Replacements in a minibinder against a DUF4111 domain-containing protein

The target was the DUF4111 domain-containing protein from Clostridium sp. JN-9.

Target sequence: MVTIDNATYIILNLCRVLAYVQDGLVLSKKEGGEWGLKNIHRKYQGLIKEALVCYTSDQNMIPNASLAVEYCKYMKNNIGL

Starting binder sequence: MKKSAEEYFEELEKNPKKRKEFIELGKGSDYIKELLEDLFENLADPEAKKLAKKIIKFLKGLAKDYPQLEKVYKIIALMFGDDEEKEEVLA

The two are predicted to dock like this:
């Protein structure tokens, strides 16, 4: 599901969706990731921080695959899908 | 069997009775849930982004009469969106 080319966008956009669902906030990708570092379970903070670094430096992200899959499942559950 | 988001959208475009059911009889919440789940399962698919844009236009049109759909198309817009689409969602 999550690939090298799209990992940063997926990780940050899920933060944007959760912020909207939980708090009614409409955030950019950068703002979404920053919100996520304050509001999402600590085990995903490294993943979100890496996504922010890669996004702002225009670099491809190579995430740990099992952690990325777990993050997506966690976010799906919290978003309510 | 679950249908893809594309199949649900195409069915709704082709079938006025199903559009009415989607909106009026509570079936809309089941179809909306299945639509969102299918889009979530396809976050990495570039074709899903194209489909999401079509679905957003469709739901924005319906939201004029069914305001509960506003949250749905905003979720989809953020799920697939660029920073420019933040501006569209705010408008």
């Amino acid at each position: 599901m999550v690939t090298i080319d799209n990992a940063t966008y997926i990780i940050l956009n899920l933060c944007r969706v959760l912020a909207y669902v939980q708090d009614g906030l409409v955030l950019s990708k950068k703002e979404g990731g920053e919100w996520g570092l304050k509001n999402i379970h600590r085990k995903y903070q490294g993943l979100i921080k890496e996504a922010l670094v890669c996004y702002t430096s225009d670099q491809n992200m190579i995430p740990n695959a099992s952690l990325a899959v777990e993050y997506c499942k966690y976010m799906k559950n919290n978003i309510g899908l | 069997m679950k249908k893809s988001a594309e199949e649900y959208f195409e069915e709704l475009e082709k079938n006025p009775k199903k559009r009415k059911e989607f909106i009026e009889l509570g079936k809309g919440s089941d179809y909306i849930k299945e639509l969102l789940e299918d889009l979530f399962e396809n976050l990495a698919d570039p074709e899903a982004k194209k489909l999401a844009k079509k679905i957003i236009k469709f739901l924005k049109g319906l939201a004029k009469d069914y305001p509960q759909l506003e949250k749905v198309y905003k979720i989809i817009a953020l799920m697939f969106g660029d920073d420019e689409e933040k501006e569209e969602v705010l408008a």

All structures and outcomes here were computed, and none was measured.

Variant 1. L43K/A44D/L78N replaced binder Leu43, which lay against target Ile10 and Leu14; Ala44, which grazed that area; and Leu78, which rested on target Arg16, Val17 and Tyr20. The predicted interaction was greatly weakened. No reliable complex emerged, probably because polar groups suited these largely nonpolar patches poorly.

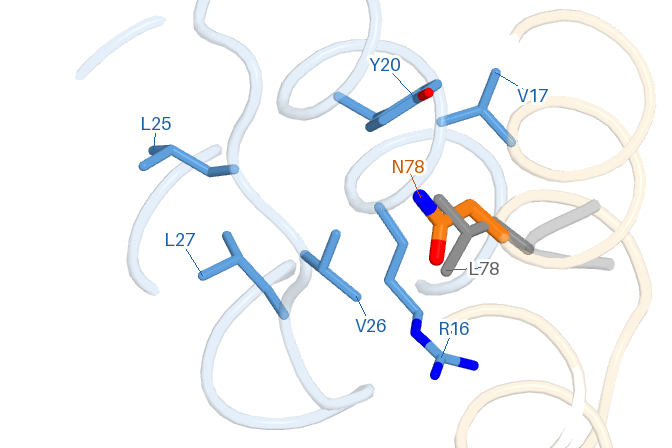
L78N overlaid on the earlier pose near target Arg16, Val17 and Tyr20, with the old side chain gray, the new one orange and target residues blue. Throughout, dashed lines are the polar contacts of just the one model drawn; the text follows the consensus of the predictions, so the two can differ.

Variant 2. L43Q/G81R changed binder Leu43 and loop residue Gly81, whose backbone hydrogen-bonded to target Asn13, Arg16 and Lys29. Predicted binding appeared sharply diminished, and the binder's placement was uncertain. Glutamine may have sacrificed hydrophobic contact, or arginine may have been repelled by the two basic target residues.

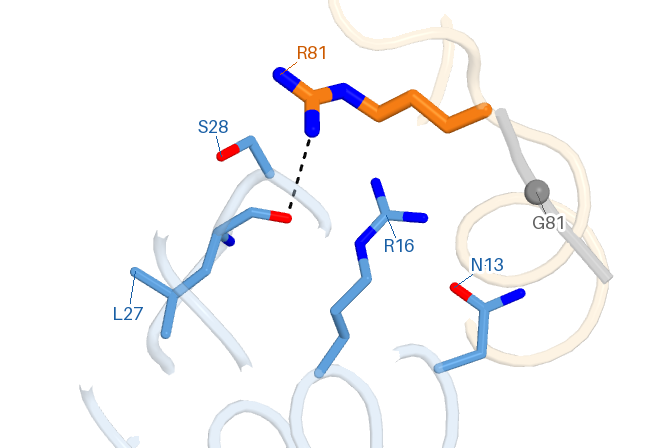
G81R near target Asn13 and Arg16.

Variant 3. E41D/V89M shortened binder Glu41, the salt-bridge partner of target Lys76, and replaced Val89, which had no persistent contact. Computed binding resembled that of the parent sequence, which was retained. Asp41 kept the bridge, suggesting that either acid could reach, and Met89 stayed off the target.

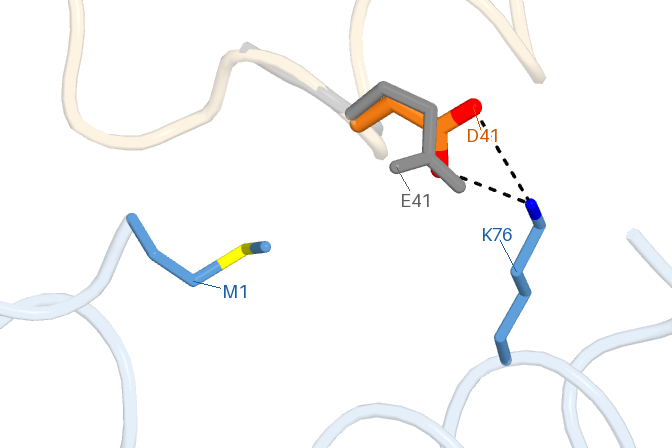
E41D with target Met1 and Lys76.

Variant 4. E37F/D82N removed two binder acids: Glu37 touched target Leu81, while Asp82 formed a backbone hydrogen bond to target Arg16 and a salt bridge with Lys29. The predicted verdict was much reduced binding. Phe37 settled on target Leu14 and Lys76, binder Leu36 and Phe40 lost contacts, and Asn82 only brushed the target. The new ring may have displaced its neighbors, and the lost bridge may have added to the cost.

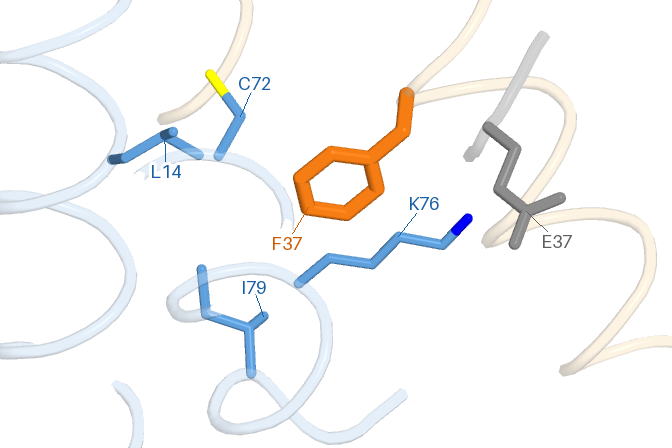
E37F near target Leu14 and Lys76, with the old binder overlaid on the new pose.

Variant 5. F40K/K74F/I75W altered binder Phe40, seated against target Leu14, Cys72, Lys76 and Leu81, along with Lys74 and Ile75, which both met target Tyr20, the latter also reaching Val21. Modelled binding was severely impaired, with no dependable pose. A charge in the phenylalanine's site or crowding around target Tyr20 could each explain this.

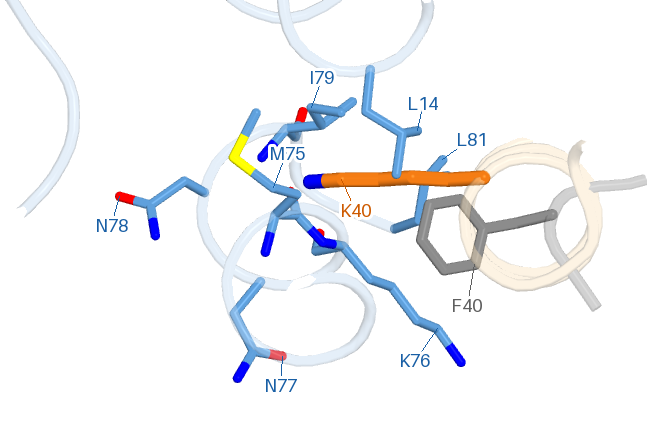
F40K overlaid on the earlier pose near target Leu14, Lys76 and Leu81.

Variant 6. K74I/F80I put isoleucine in place of binder Lys74, on target Tyr20, and Phe80, which skimmed target Asn13. This was a large predicted loss for binding, leaving the complex undefined. Lysine can lay its flexible carbon chain along a ring while keeping its charge in water, which isoleucine may have failed to mimic.

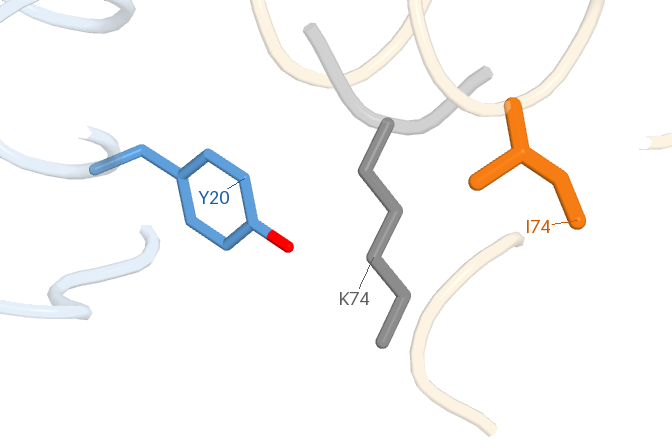
K74I overlaid on the earlier pose beside target Tyr20.

Variant 7. L43M/G81L replaced binder Leu43, on target Ile10 and Leu14, and Gly81, bonded to target Asn13, Arg16 and Lys29. The modelled interaction was strengthened, and this became the parent sequence. Met43 kept target Leu14 and gained a backbone hydrogen bond to Tyr9, while binder Leu81 retained only the bond to target Arg16. Methionine probably preserved nonpolar packing that lysine and glutamine could not. Several other contacts disappeared, however, and neither replacement could be credited alone.

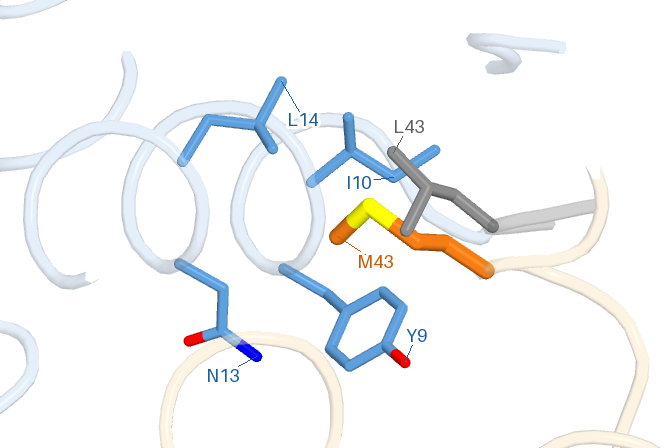
L43M with target Tyr9, Ile10, Asn13 and Leu14.

Variant 8. F40K/K74A changed binder Phe40, now against target Leu14, Lys76 and Leu81, and trimmed Lys74, on target Tyr20. Predicted binding appeared greatly diminished, and no trustworthy arrangement was found. Both replacements removed packing surface, and Lys40 would probably also have faced repulsion from target Lys76.

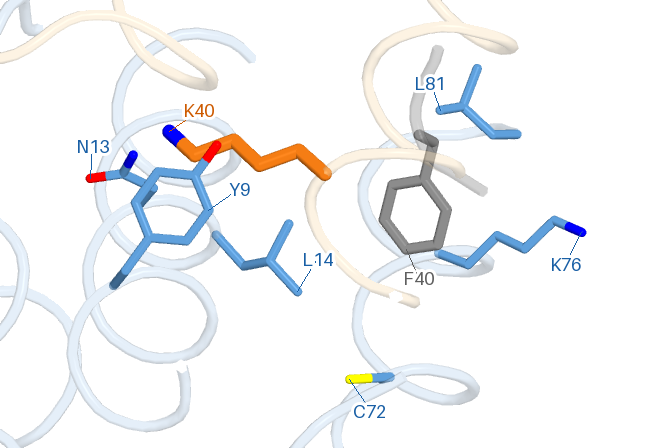
F40K overlaid on the earlier pose near target Leu14, Cys72, Lys76 and Leu81.

Variant 9. E37Q/E41R/M79E replaced binder Glu37 and Glu41, both now salt-bridged to target Lys76, and Met79, whose backbone bonded to target Asn13. Computed binding trailed far behind that of the parent sequence, with no credible pose. Losing both acids while adding arginine plausibly made the surface opposite target Lys76 repulsive, and Glu79 may have brought charge into nonpolar surroundings.

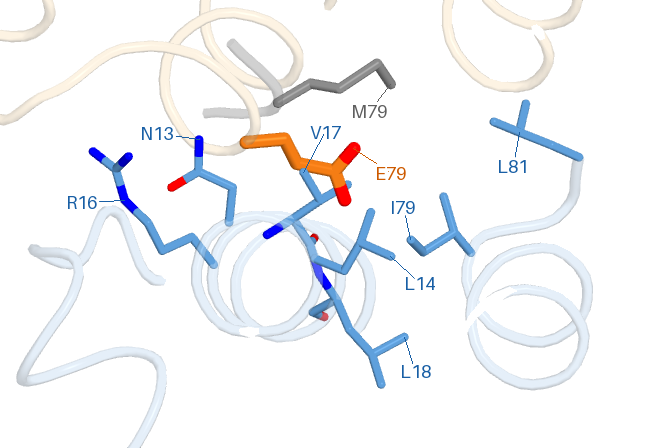
M79E overlaid on the earlier pose near target Asn13, Leu14 and Val17.

Variant 10. K71M/K74W exchanged both binder lysines lying against target Tyr20. The predicted verdict was drastically reduced binding, and the binder found no clear position. Greater hydrophobicity apparently did not suit this spot. Every variant lacking Lys74 had fared badly, although each also carried other replacements.

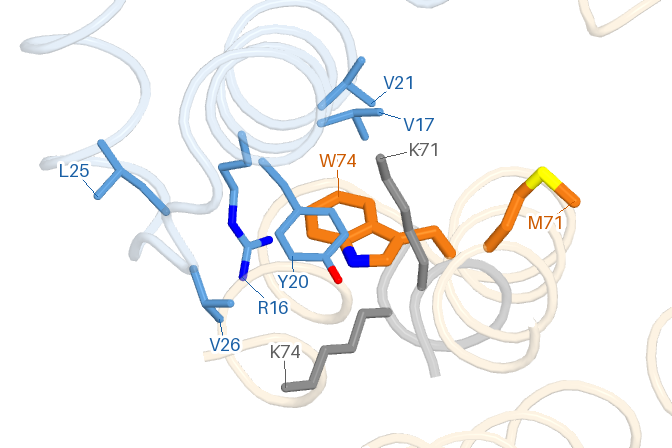
K71M/K74W overlaid on the earlier pose near target Tyr20 and Val21.

Variant 11. R19L/E37S/K86L replaced binder Arg19, which had no lasting contact; Glu37, paired with target Lys76; and Lys86, which touched target Val26 but sat near the like charge of Arg16. Modelled binding was improved, making this the new parent sequence. Ser37 hydrogen-bonded to target Lys76, Leu86 made only glancing contacts, and Leu19 stayed off the target. Relief of repulsion was a plausible cause, with binder Glu41 still balancing target Lys76, but no replacement was isolated.

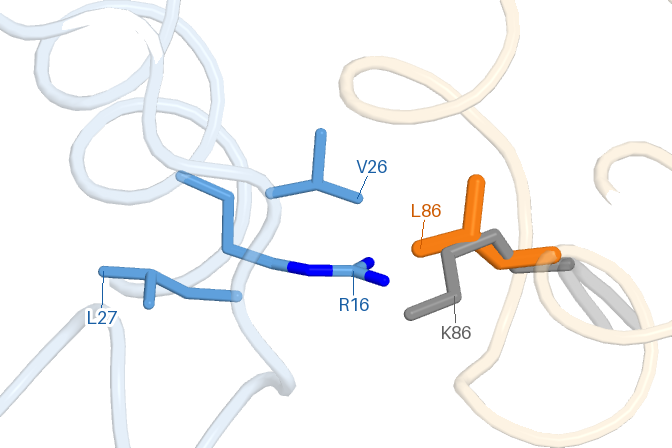
K86L with target Arg16, Val26 and Leu27.

Variant 12. K17E/Q68N changed binder Lys17 and Gln68, neither in steady contact with the target. The pair was predicted to be essentially binding-neutral and was not carried forward. Both new residues also stayed clear of the interface, which probably explained the tolerance.

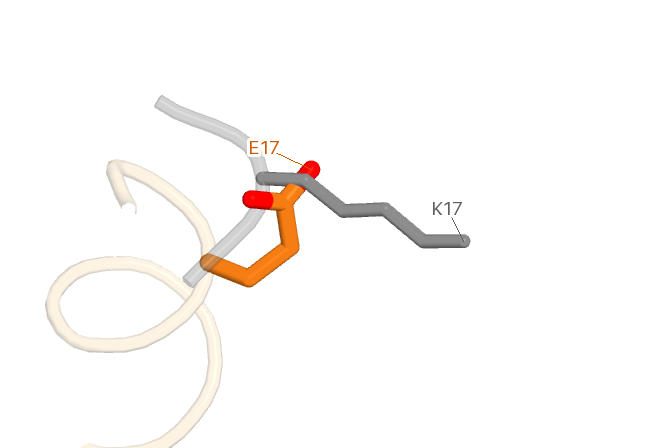
K17E, with no target residue close enough to be drawn.

Variant 13. F80E/L81R replaced binder Phe80, which grazed target Tyr9 and Asn13, and binder Leu81, whose backbone bonded to target Arg16. The predicted interaction was markedly weakened. Arg81 kept that bond, and the backbone of Glu80 bonded to target Tyr9 in place of Met43. These contacts explained little, but arginine near target Arg16 may have been costly, as in variant 2.

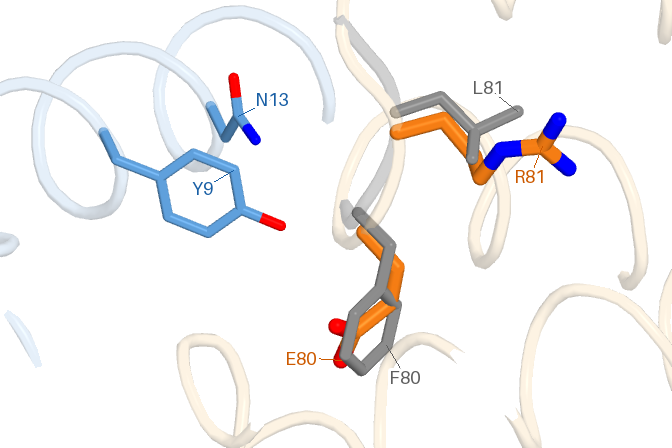
F80E/L81R with target Tyr9 and Asn13.

Variant 14. M79F/D82L altered binder Met79, bonded through its backbone to target Asn13, and Asp82, by now only brushing target Arg16 and Lys29. Computed binding appeared strongly diminished, and no convincing complex formed. A rigid ring may have fitted worse than methionine, or an acid may still have mattered near those basic residues.

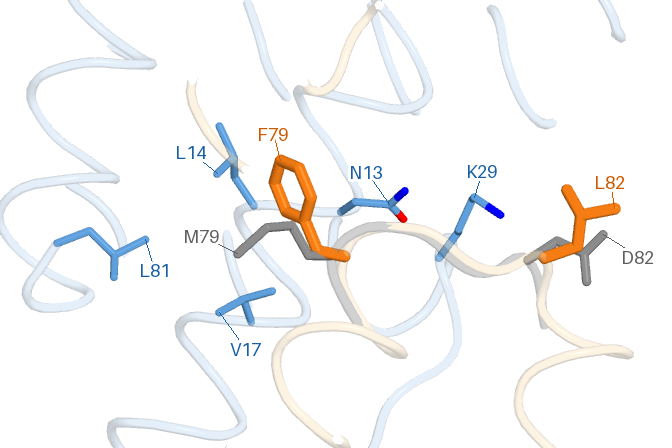
M79F/D82L near target Asn13, Leu14, Val17 and Lys29.

Variant 15. F40Y/F80A added a hydroxyl to binder Phe40, on target Leu14, Lys76 and Leu81, and truncated Phe80, at the edge of target Tyr9 and Asn13. Predicted binding trailed that of the parent sequence. Tyr40 bonded to the target backbone at Cys72 and Lys76 but left target Leu81, and Ala80 took over the Tyr9 bond from Met43. The new bonds apparently did not repay the lost nonpolar packing.

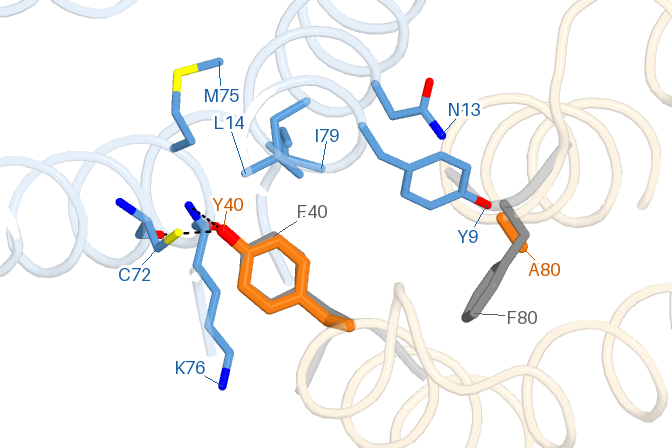
F40Y/F80A with target Tyr9, Asn13, Leu14, Cys72 and Lys76.

Variant 16. E70Y/F80L replaced two lightly engaged binder residues, Glu70 near target Tyr20 and Phe80 near target Tyr9 and Asn13. The predicted verdict was roughly unchanged binding, so the parent sequence stood. Tyr70 made no steady contact, and Leu80 grazed the same residues as before, suggesting that position 80 did not require a ring.

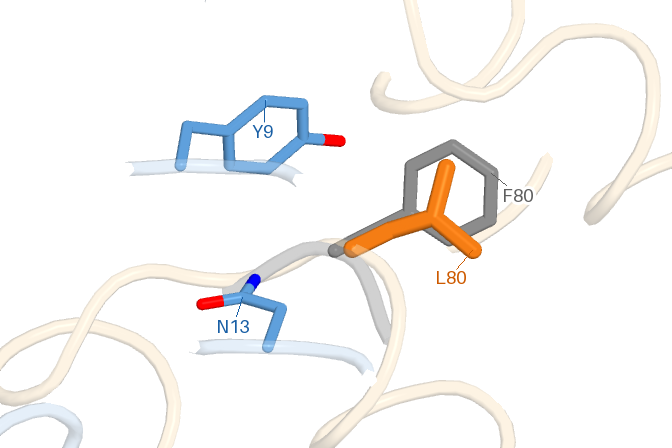
F80L with target Tyr9 and Asn13.

Variant 17. A44G/D45S/Q68N changed binder Ala44, which skimmed target Met1, Asn6 and Ile10, plus Asp45 and Gln68, both away from the target. Modelled binding was approximately preserved, and the replacements were not kept. Gly44 remained peripheral and the other two stayed uninvolved. The bond to target Tyr9 moved from binder Met43 to Phe80, so its loss from Met43 probably did not explain variants 13 and 15.

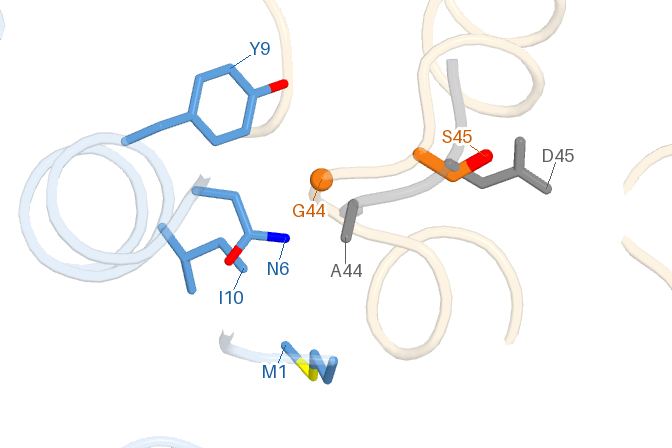
A44G/D45S with target Met1, Asn6, Tyr9 and Ile10.

Variant 18. L36H/F40W/L78F enlarged binder Leu36, on target Leu81; Phe40, on target Leu14, Lys76 and Leu81; and Leu78, on target Arg16, Val17 and Tyr20. This was a heavy predicted loss for binding. All three kept their partners, with Trp40 adding target Cys72 and Phe78 adding Val26, but binder Lys33, Ser37 and Met43 lost interactions. The bulkier rings may have disturbed the surrounding fit.

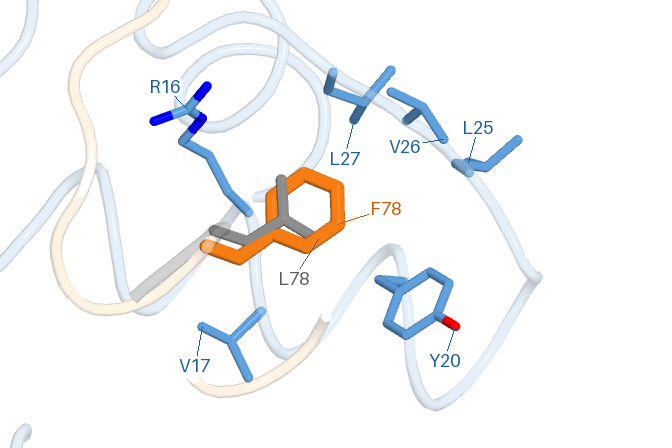
L78F with target Arg16, Val17, Tyr20 and Val26.

The best design was variant 11, carrying R19L/E37S/L43M/G81L/K86L. It had a confidently modelled interface and was predicted to bind far better than the starting binder.

Final binder sequence: MKKSAEEYFEELEKNPKKLKEFIELGKGSDYIKELLSDLFENMADPEAKKLAKKIIKFLKGLAKDYPQLEKVYKIIALMFLDDEELEEVLA

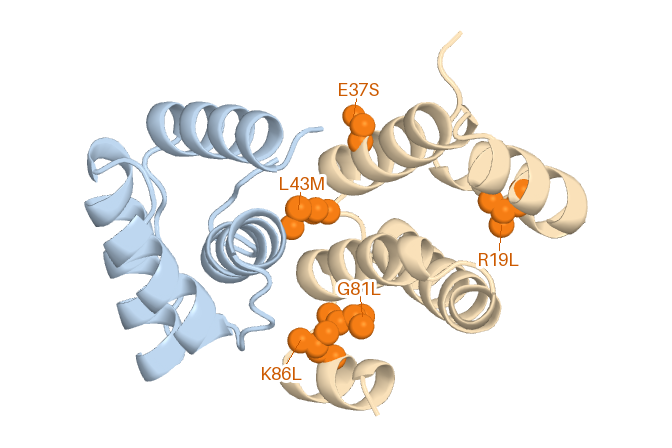
The final complex, with the target pale blue, the binder pale orange and side chains that differ from the start as orange spheres.

The predictions favored closely fitting nonpolar side chains on two target patches, though most evidence came from combined replacements. Around target Leu14 and Leu81, these were binder Leu36, Phe40 and Met43. Along target Val17, Tyr20 and Val21, they were binder Ile75 and Leu78, with Lys71 and Lys74 also lying against the tyrosine. Target Lys76 was best served by an acid at binder position 41 and a small polar residue at 37. Binder Met79 and Leu81 supplied backbone bonds to target Asn13 and Arg16, and binder Asp83 formed a salt bridge with that arginine.

The predictions favored avoiding positive charge at binder positions 40, 41, 81 and 86, polar side chains at 43 and 78, and larger rings in place of the main packing residues. They also favored retaining binder Lys74, Met79 and Asp82, since every variant that replaced one was computed to bind far worse.